The surface to be covered belongs to a DUF6894 domain-containing protein from Sphingomonadales, where helices, strands and loops bring acidic and hydrophobic side chains together. The binder is a nanobody, numbered sequentially along its chain. All structures and outcomes here come from computation, not experiment.

The target: MTRYYFHTSDGSRQYDDVGVELADDAAARREAVRYIGSLLQDEPDIIENEHGLRVNVVDEAGRVKFAIAVTALDPRWDAAEE

The starting binder: QVQLVESGGGLVQPGGSLRLSCVDSRSIRSAIRMNWYRQAPGKERELVAALNPFGSAKYADSVKGRFTISRDNAKNTVYLQMRDLKPEDTAVYYCNLERVGSGGDGPWGQGTQVTVSS

Folding the sequences together gives this model.
Amino acid sequence: MTRYYFHTSDGSRQYDDVGVELADDAAARREAVRYIGSLLQDEPDIIENEHGLRVNVVDEAGRVKFAIAVTALDPRWDAAEE
Amino acid sequence: QVQLVESGGGLVQPGGSLRLSCVDSRSIRSAIRMNWYRQAPGKERELVAALNPFGSAKYADSVKGRFTISRDNAKNTVYLQMRDLKPEDTAVYYCNLERVGSGGDGPWGQGTQVTVSS
């Protein structure tokens, strides 16, 4: 069992200071996928910005073990990069 | 405006128990952290318990072992089970749900009064 922290961001960093004990990295990845899925289901507008939604899975040593990013592409939002 | 309602407070004797409820009109599944705070007269609001979306909790030292935070996603409800209540637990209790992009503090509801008195 290892403690993992799930930091959620939409361009502004949201810090998880509670964490959760999970068996291994694979279990943590599954939980991150389930978590992002529930966010998208309940708040479909959460990705209506050019930064999208990101979850970083971090261990107690501060190492990022896994990350998920979900981005909506709207050419009007990306015009500054073109 | 947030449609968040706390309930379940009341007058109880020392050693007694209460269960507070917090109902939100929005799904609590989207909350990244669920909190209970309390504020006694003349004191600053303090964090009592926090729950993350994965079912893990942290507690203030003053309530550890006596209070339990939990949730029921189907009922859009967060609970605070309080046991072995003491006079120093007397306060108005508030819940607060943090969501992505909210900037931290949302609007606060009116809270629910807990009074522990012999």
């Amino acid at each position: 069992m290892t403690r993992y922290y799930f930091h959620t961001s939409d361009g502004s960093r949201q810090y998880d200071d509670v964490g959760v004990e999970l068996a291994d990295d694979a279990a943590a990845r599954r939980e991150a996928v389930r978590y992002i899925g529930s966010l998208l289901q309940d708040e479909p507008d959460i990705i209506e910005n050019e930064h999208g939604l990101r979850v970083n899975v971090v261990d107690e040593a501060g190492r990022v073990k896994f990350a998920i990013a979900v981005t909506a592409l709207d050419p009007r939002w990306d015009a500054a990069e073109e | 405006q947030v449609q968040l309602v706390e309930s379940g407070g009341g007058l109880v004797q020392p050693g007694g128990s209460l269960r507070l409820s917090c109902v939100d009109s929005r799904s609590i599944r989207s909350a990244i952290r669920m909190n209970w705070y309390r504020q006694a007269p003349g004191k600053e609001r303090e964090l009592v318990a926090a729950l993350n979306p994965f079912g893990s909790a942290k507690y203030a030292d003053s309530v550890k072992g006596r209070f339990t935070i939990s949730r029921d996603n189907a009922k859009n409800t967060v609970y605070l089970q309080m046991r072995d209540l003491k006079p120093e637990d007397t306060a108005v209790y508030y819940c607060n749900l943090e969501r992505v992009g909210s900037g931290g503090d949302g609007p606060w509801g009116q809270g629910t009064q807990v009074t522990v008195s012999s």

Each mutant carries one or two swaps in the binder and is compared with the parent, the best design so far.

Is the effect of A57Y on binding an increase, a decrease or no change?

Result: A predicted decrease. In CDR2, A57 only grazes the target's V18. The mutant cannot be placed reliably on the target, so it is only a guess that tyrosine is too bulky here.

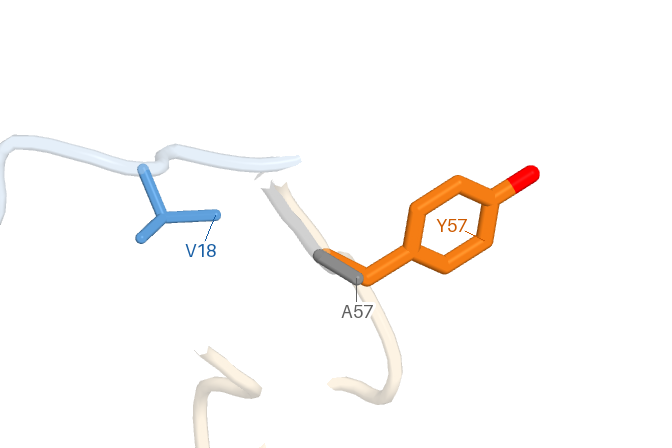
A57Y beside the target's V18, with the old side chain gray, the new one orange and target residues blue. These views use one predicted model apiece and draw its polar contacts as dashes; the text follows the consensus of the predictions, so the two can differ.

Would you keep the S30D, R99E mutant or drop it?

Result: Drop it; predicted binding suffers badly. S30 in CDR1 rests against the target's E43, and R99 in CDR3 brushes its Q14. No dependable pose emerges, but adding two carboxylates near an acidic surface plausibly causes repulsion.

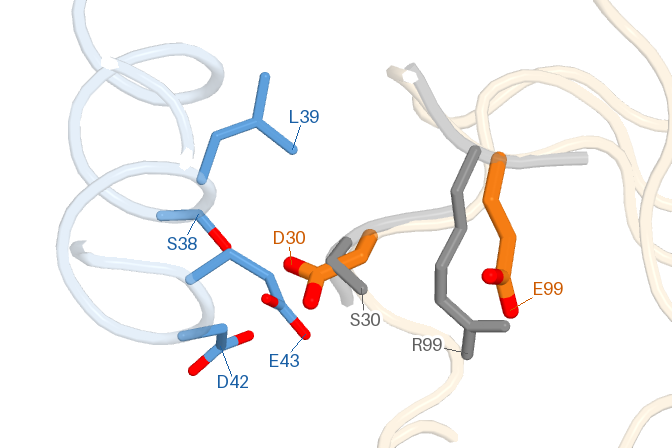
S30D and R99E with the target's S38, L39, D42 and E43.

Does the N52G, S56T mutant gain or lose affinity?

Result: It loses a great deal of predicted affinity. Both original CDR2 residues hydrogen-bond to the backbone of the target's G19, and N52 also lies against its V18. Glycine has no side chain to do either job, though the mutant's pose is uncertain and neither swap is isolated.

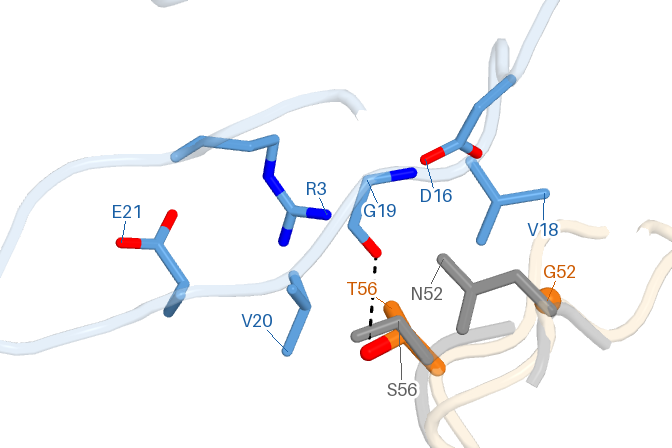
N52G and S56T with the target's D16, V18, G19 and V20.

Assume R33S and F54L are introduced. Is binding predicted to drop?

Result: Yes, it is predicted to drop. R33 in CDR1 forms a salt bridge with the target's D17, while F54 in CDR2 nestles among its F6, V20, E31 and Y35. The mutant has no trustworthy pose; losing the charge, the aromatic ring or both could be responsible.

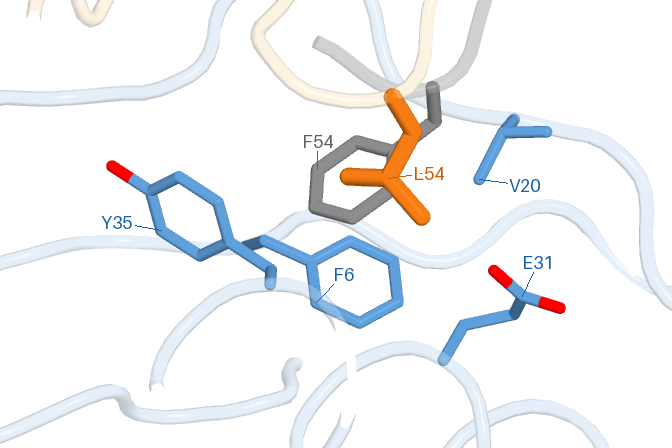
F54L with the target's F6, V20, E31 and Y35.

Is S30G affinity-enhancing, affinity-reducing or affinity-neutral?

Result: Affinity-enhancing, as modelled. Serine's contact with the target's E43 gives way to a hydrogen bond from the glycine backbone to its D42. The binder's I32 gains contact with the target's Y35, although R29 loses its salt bridge to D42 and V100 leaves the target's T8. Glycine may let CDR1 settle more comfortably against the helix. This mutant becomes the parent.

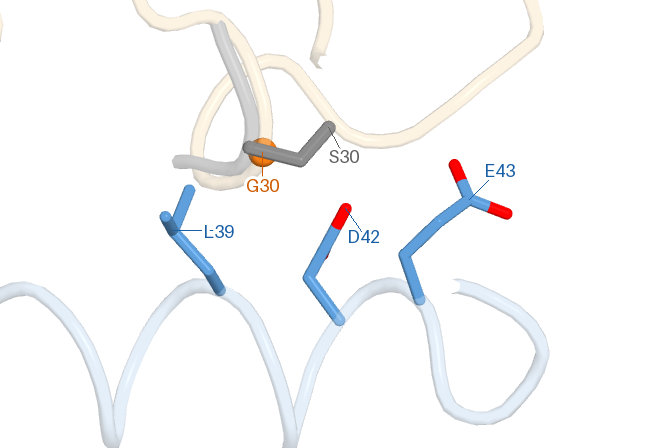
S30G with the target's L39, D42 and E43.

With M34V and G101S, is binding increased, decreased or unchanged?

Result: Increased, by prediction. Binder position 34 makes no lasting target contact either way. In CDR3, G101 has a backbone hydrogen bond to the target's Q14, whereas S101 bonds to its E43 through both backbone and hydroxyl. The binder's V100 picks up the bond to Q14 and touches the target's L39, and R29 gains a backbone bond to D42. Serine suits a carboxylate partner, but M34V could contribute indirectly. Both swaps carry forward.

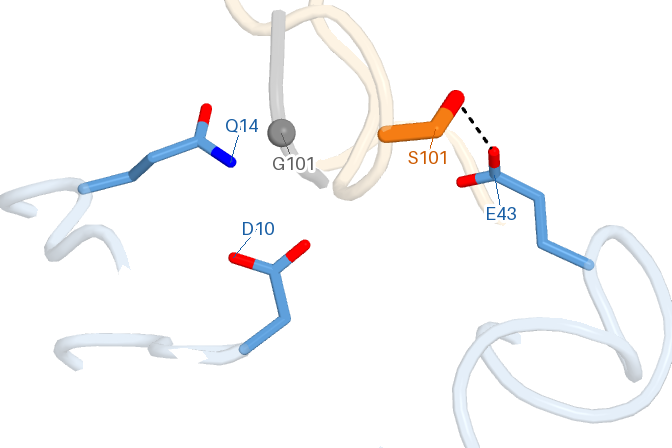
G101S with the target's D10, Q14 and E43.

Would you keep K58H or drop it?

Result: Drop it; predicted binding falls sharply. K58 in CDR2 pairs with the target's D17 and leans on its V18. Histidine, shorter and mostly uncharged, loses the salt bridge and hardly reaches V18, which suggests that length and positive charge matter here.

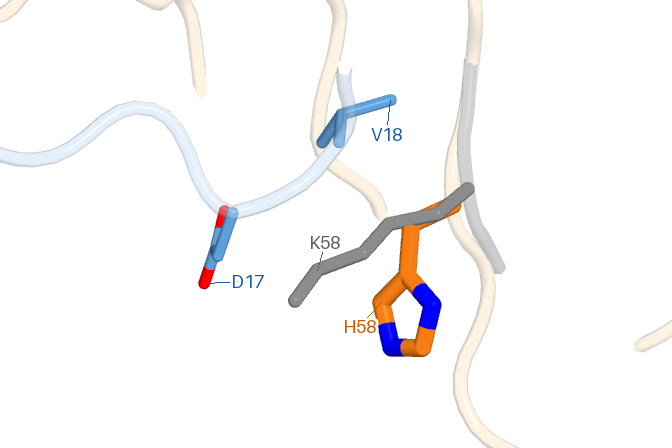
K58H with the target's D17 and V18.

Does the P53F, V100A mutant gain or lose affinity?

Result: Neither; predicted affinity is about the same. In CDR2, F53 retains proline's contact with the target's Y35 and adds S38. In CDR3, A100 keeps the backbone bonds to the target's Q14 and E43 and still touches L39, but gives up D10, I46 and L53. The binder's S101 now meets I46, while R29 loses its bond to the target's D42. Gains and losses may cancel, and the parent stays.

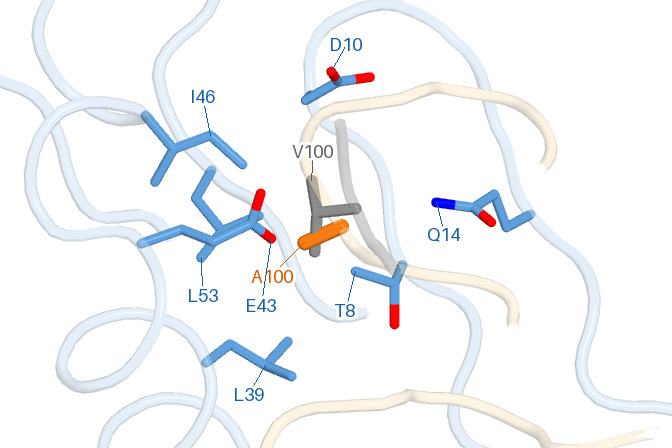
V100A with the target's T8, D10, Q14, L39, E43, I46 and L53.

Assume S27E and G30K are introduced. Is binding predicted to drop?

Result: Yes, and steeply. In CDR1, S27 and the G30 backbone both hydrogen-bond to the target's D42. E27 makes no lasting contact, and K30 merely lies against D42. The binder's R29 trades its backbone bond for a salt bridge with that aspartate, but R99 loses its own, and V100 loses its bond to the target's E43. Longer side chains seem to upset this bonding network.

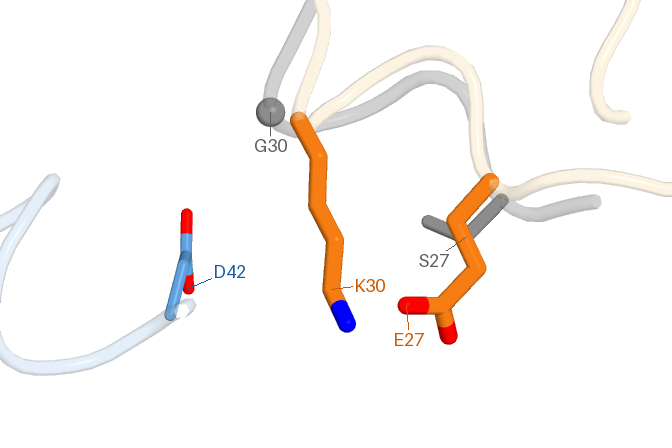
S27E and G30K near the target's D42, with the old binder laid onto the new pose.

Is the pair I32P, P53F affinity-enhancing, affinity-reducing or affinity-neutral?

Result: Affinity-enhancing, in the prediction. In CDR1, I32 touches the target's Q14 and L39, whereas P32 sits against Y35 and L39 on the helix. F53 again spans the target's Y35 and S38, while V100 loses the target's L53. Proline may stiffen the loop while both rings cover the helix, though their shares cannot be separated. Both swaps join the parent.

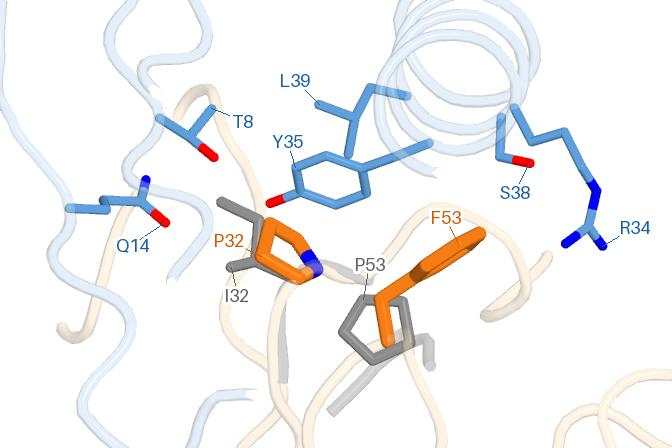
I32P and P53F with the target's Q14, Y35, S38 and L39.

Does S27H leave binding increased, decreased or unchanged?

Result: Greatly decreased, as computed. Serine's hydrogen bond to the target's D42 dwindles to a glancing contact with histidine, and the binder's G30 loses its bond to D42 too. A small hydroxyl at 27 appears to hold this stretch of CDR1 in place.

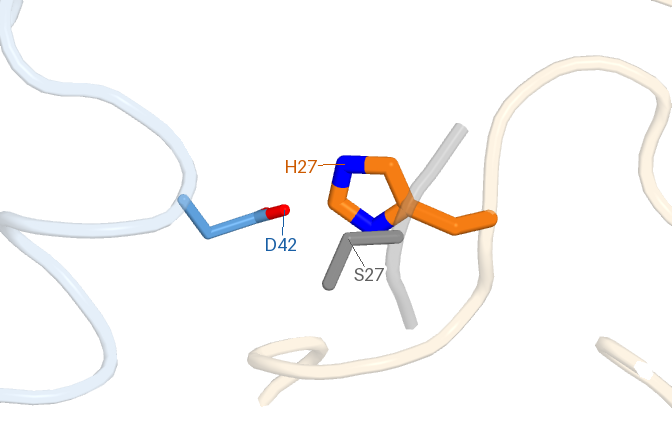
S27H with the target's D42.

Would you keep the G30S, K58S mutant or drop it?

Result: Drop it; predicted binding is much weaker. S30 keeps the backbone bond to the target's D42, adds a side-chain bond and touches S38 and L39. S58 still meets the target's V18 but cannot form the salt bridge to D17. The binder's R29 replaces R99 as the salt-bridge partner of D42, and P32 and V100 lose contacts. More contacts at one position need not mean a better interface.

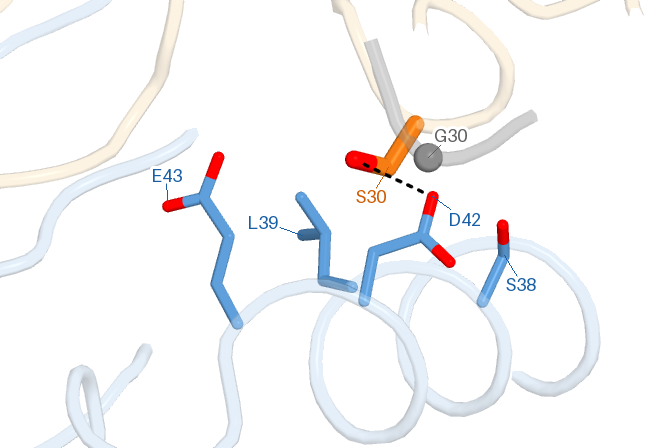
G30S with the target's S38, L39, D42 and E43.

Does the R33I, S101M mutant gain or lose affinity?

Result: It loses predicted affinity heavily. I33 touches the target's D16 in place of arginine's salt bridge to D17, and the binder's K58 loses its bridge to D17 too. M101 lies along the target's E43, D45 and I46 without serine's hydrogen bonds. Although R99 gains a bridge to E43, hydrophobic side chains seem poor substitutes opposite these carboxylates.

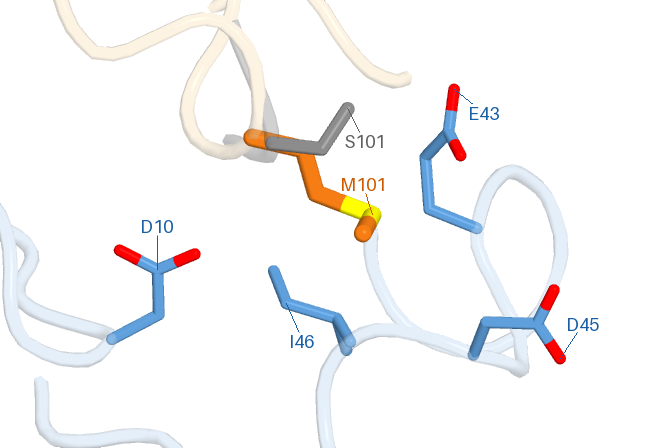
S101M with the target's D10, E43, D45 and I46.

Assume S56T and K58R are introduced. Is binding predicted to drop?

Result: Yes, it is expected to drop. T56 keeps the bond to the target's G19 backbone and adds contact with V18. R58 preserves lysine's contacts with the target's D17 and V18 and adds a bond to the D17 backbone. The contacts do not explain this loss.

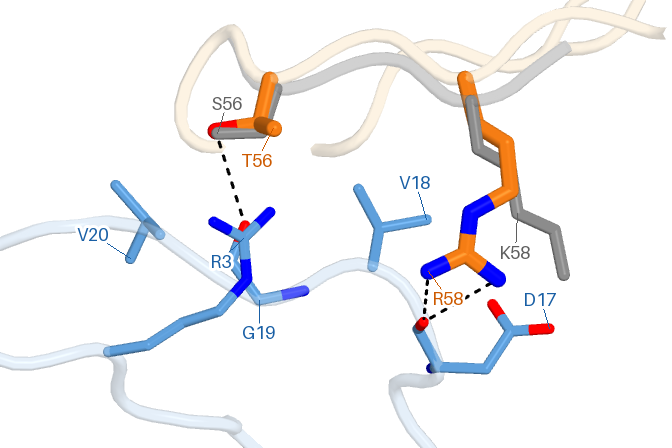
S56T and K58R with the target's D17, V18, G19 and V20.

Is the pair R29Y, A31G affinity-enhancing, affinity-reducing or affinity-neutral?

Result: Affinity-reducing, as modelled. Both CDR1 positions only skim the target around D42, before and after. The binder's G30 gains a backbone bond to the target's S38 and R99 a bridge to E43, but S27 lets go of D42 and P32 of Y35. The cost may come from a shift of the loop.

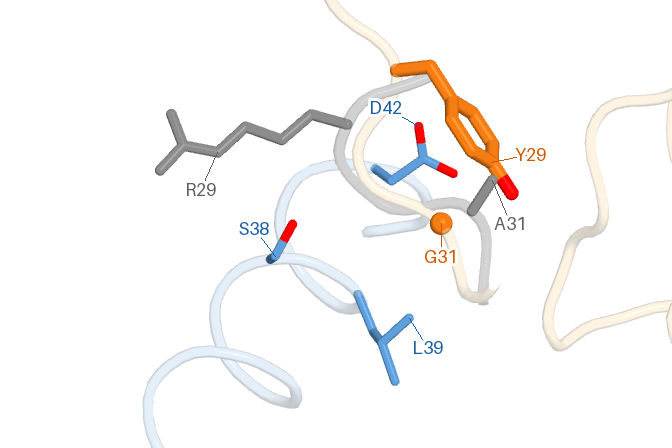
R29Y and A31G with the target's S38, L39 and D42.

With G30S and P32I, is binding increased, decreased or unchanged?

Result: Strongly decreased, by prediction. S30 touches the target's D42 without glycine's backbone bond, and I32 keeps Y35 but exchanges L39 for Q14. In CDR3, R99 loses its bridge to D42, and V100 and S101 lose their backbone bonds to the target's E43. The shape of CDR1 apparently affects how CDR3 sits.

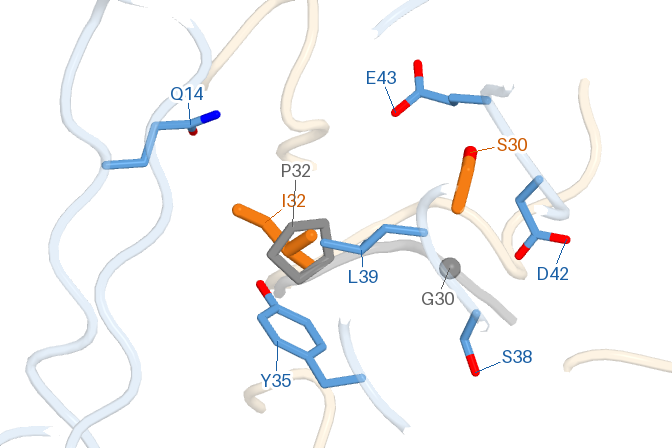
G30S and P32I with the target's Q14, Y35, S38, L39, D42 and E43.

Would you keep G103T or drop it?

Result: Drop it; predicted binding suffers. G103 in CDR3 just brushes the target's Q14, while threonine rests against its S12. That new contact does not explain the decline; perhaps the loop needs glycine's flexibility.

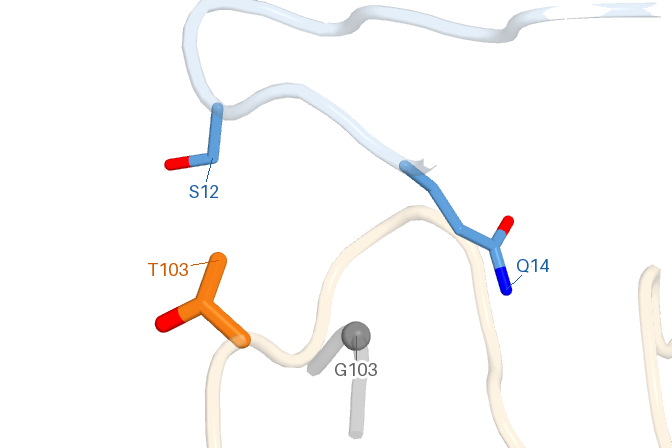
G103T with the target's S12 and Q14.

Does the S27D, F53L mutant gain or lose affinity?

Result: It loses much of its predicted affinity. In the parent, S27 bonds to the target's D42 and F53 covers its Y35 and S38. The mutant's placement is unreliable, but aspartate could repel D42, and leucine offers the helix a smaller surface.

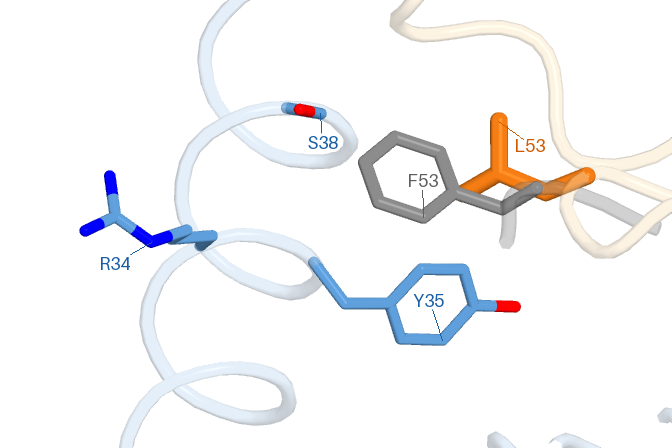
F53L with the target's R34, Y35 and S38.

The best design overall carries S30G, I32P, M34V, P53F and G101S. It has a confidently modelled interface and is predicted to bind far better than the starting nanobody.

Its sequence: QVQLVESGGGLVQPGGSLRLSCVDSRSIRGAPRVNWYRQAPGKERELVAALNFFGSAKYADSVKGRFTISRDNAKNTVYLQMRDLKPEDTAVYYCNLERVSSGGDGPWGQGTQVTVSS

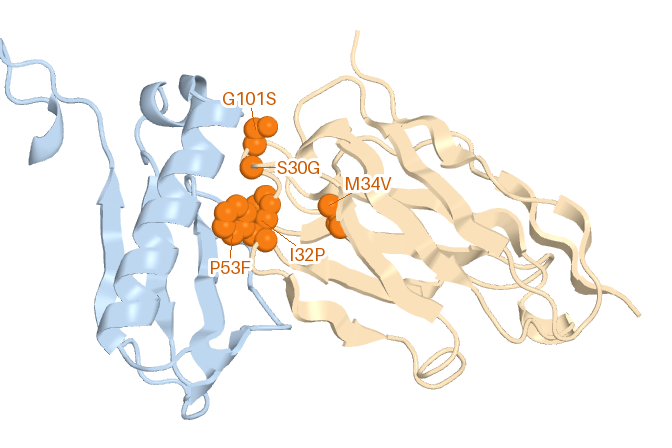
The whole final complex, with the target pale blue, the binder pale orange and the side chains that differ from the start as orange spheres.

So what does this target want from a binder? At its D42 and E43, the predictions favor small hydrogen-bonding partners: serine at binder positions 27 and 101 and glycine at 30, backed by the charge of R99. At its D17, they favor long, positive side chains, R33 and K58, with N52 and S56 bonding to the nearby G19 backbone.

For the less polar surface, they favor the binder's P32, F53 and F54 around the target's Y35, and V100 against its L39 and I46. Several of these preferences rest on paired swaps and are correspondingly tentative.

The predictions argue against adding acids near the target's carboxylates, replacing their polar partners with hydrophobic residues, removing the charge at binder position 58, and enlarging positions 27, 30, 57 or 103.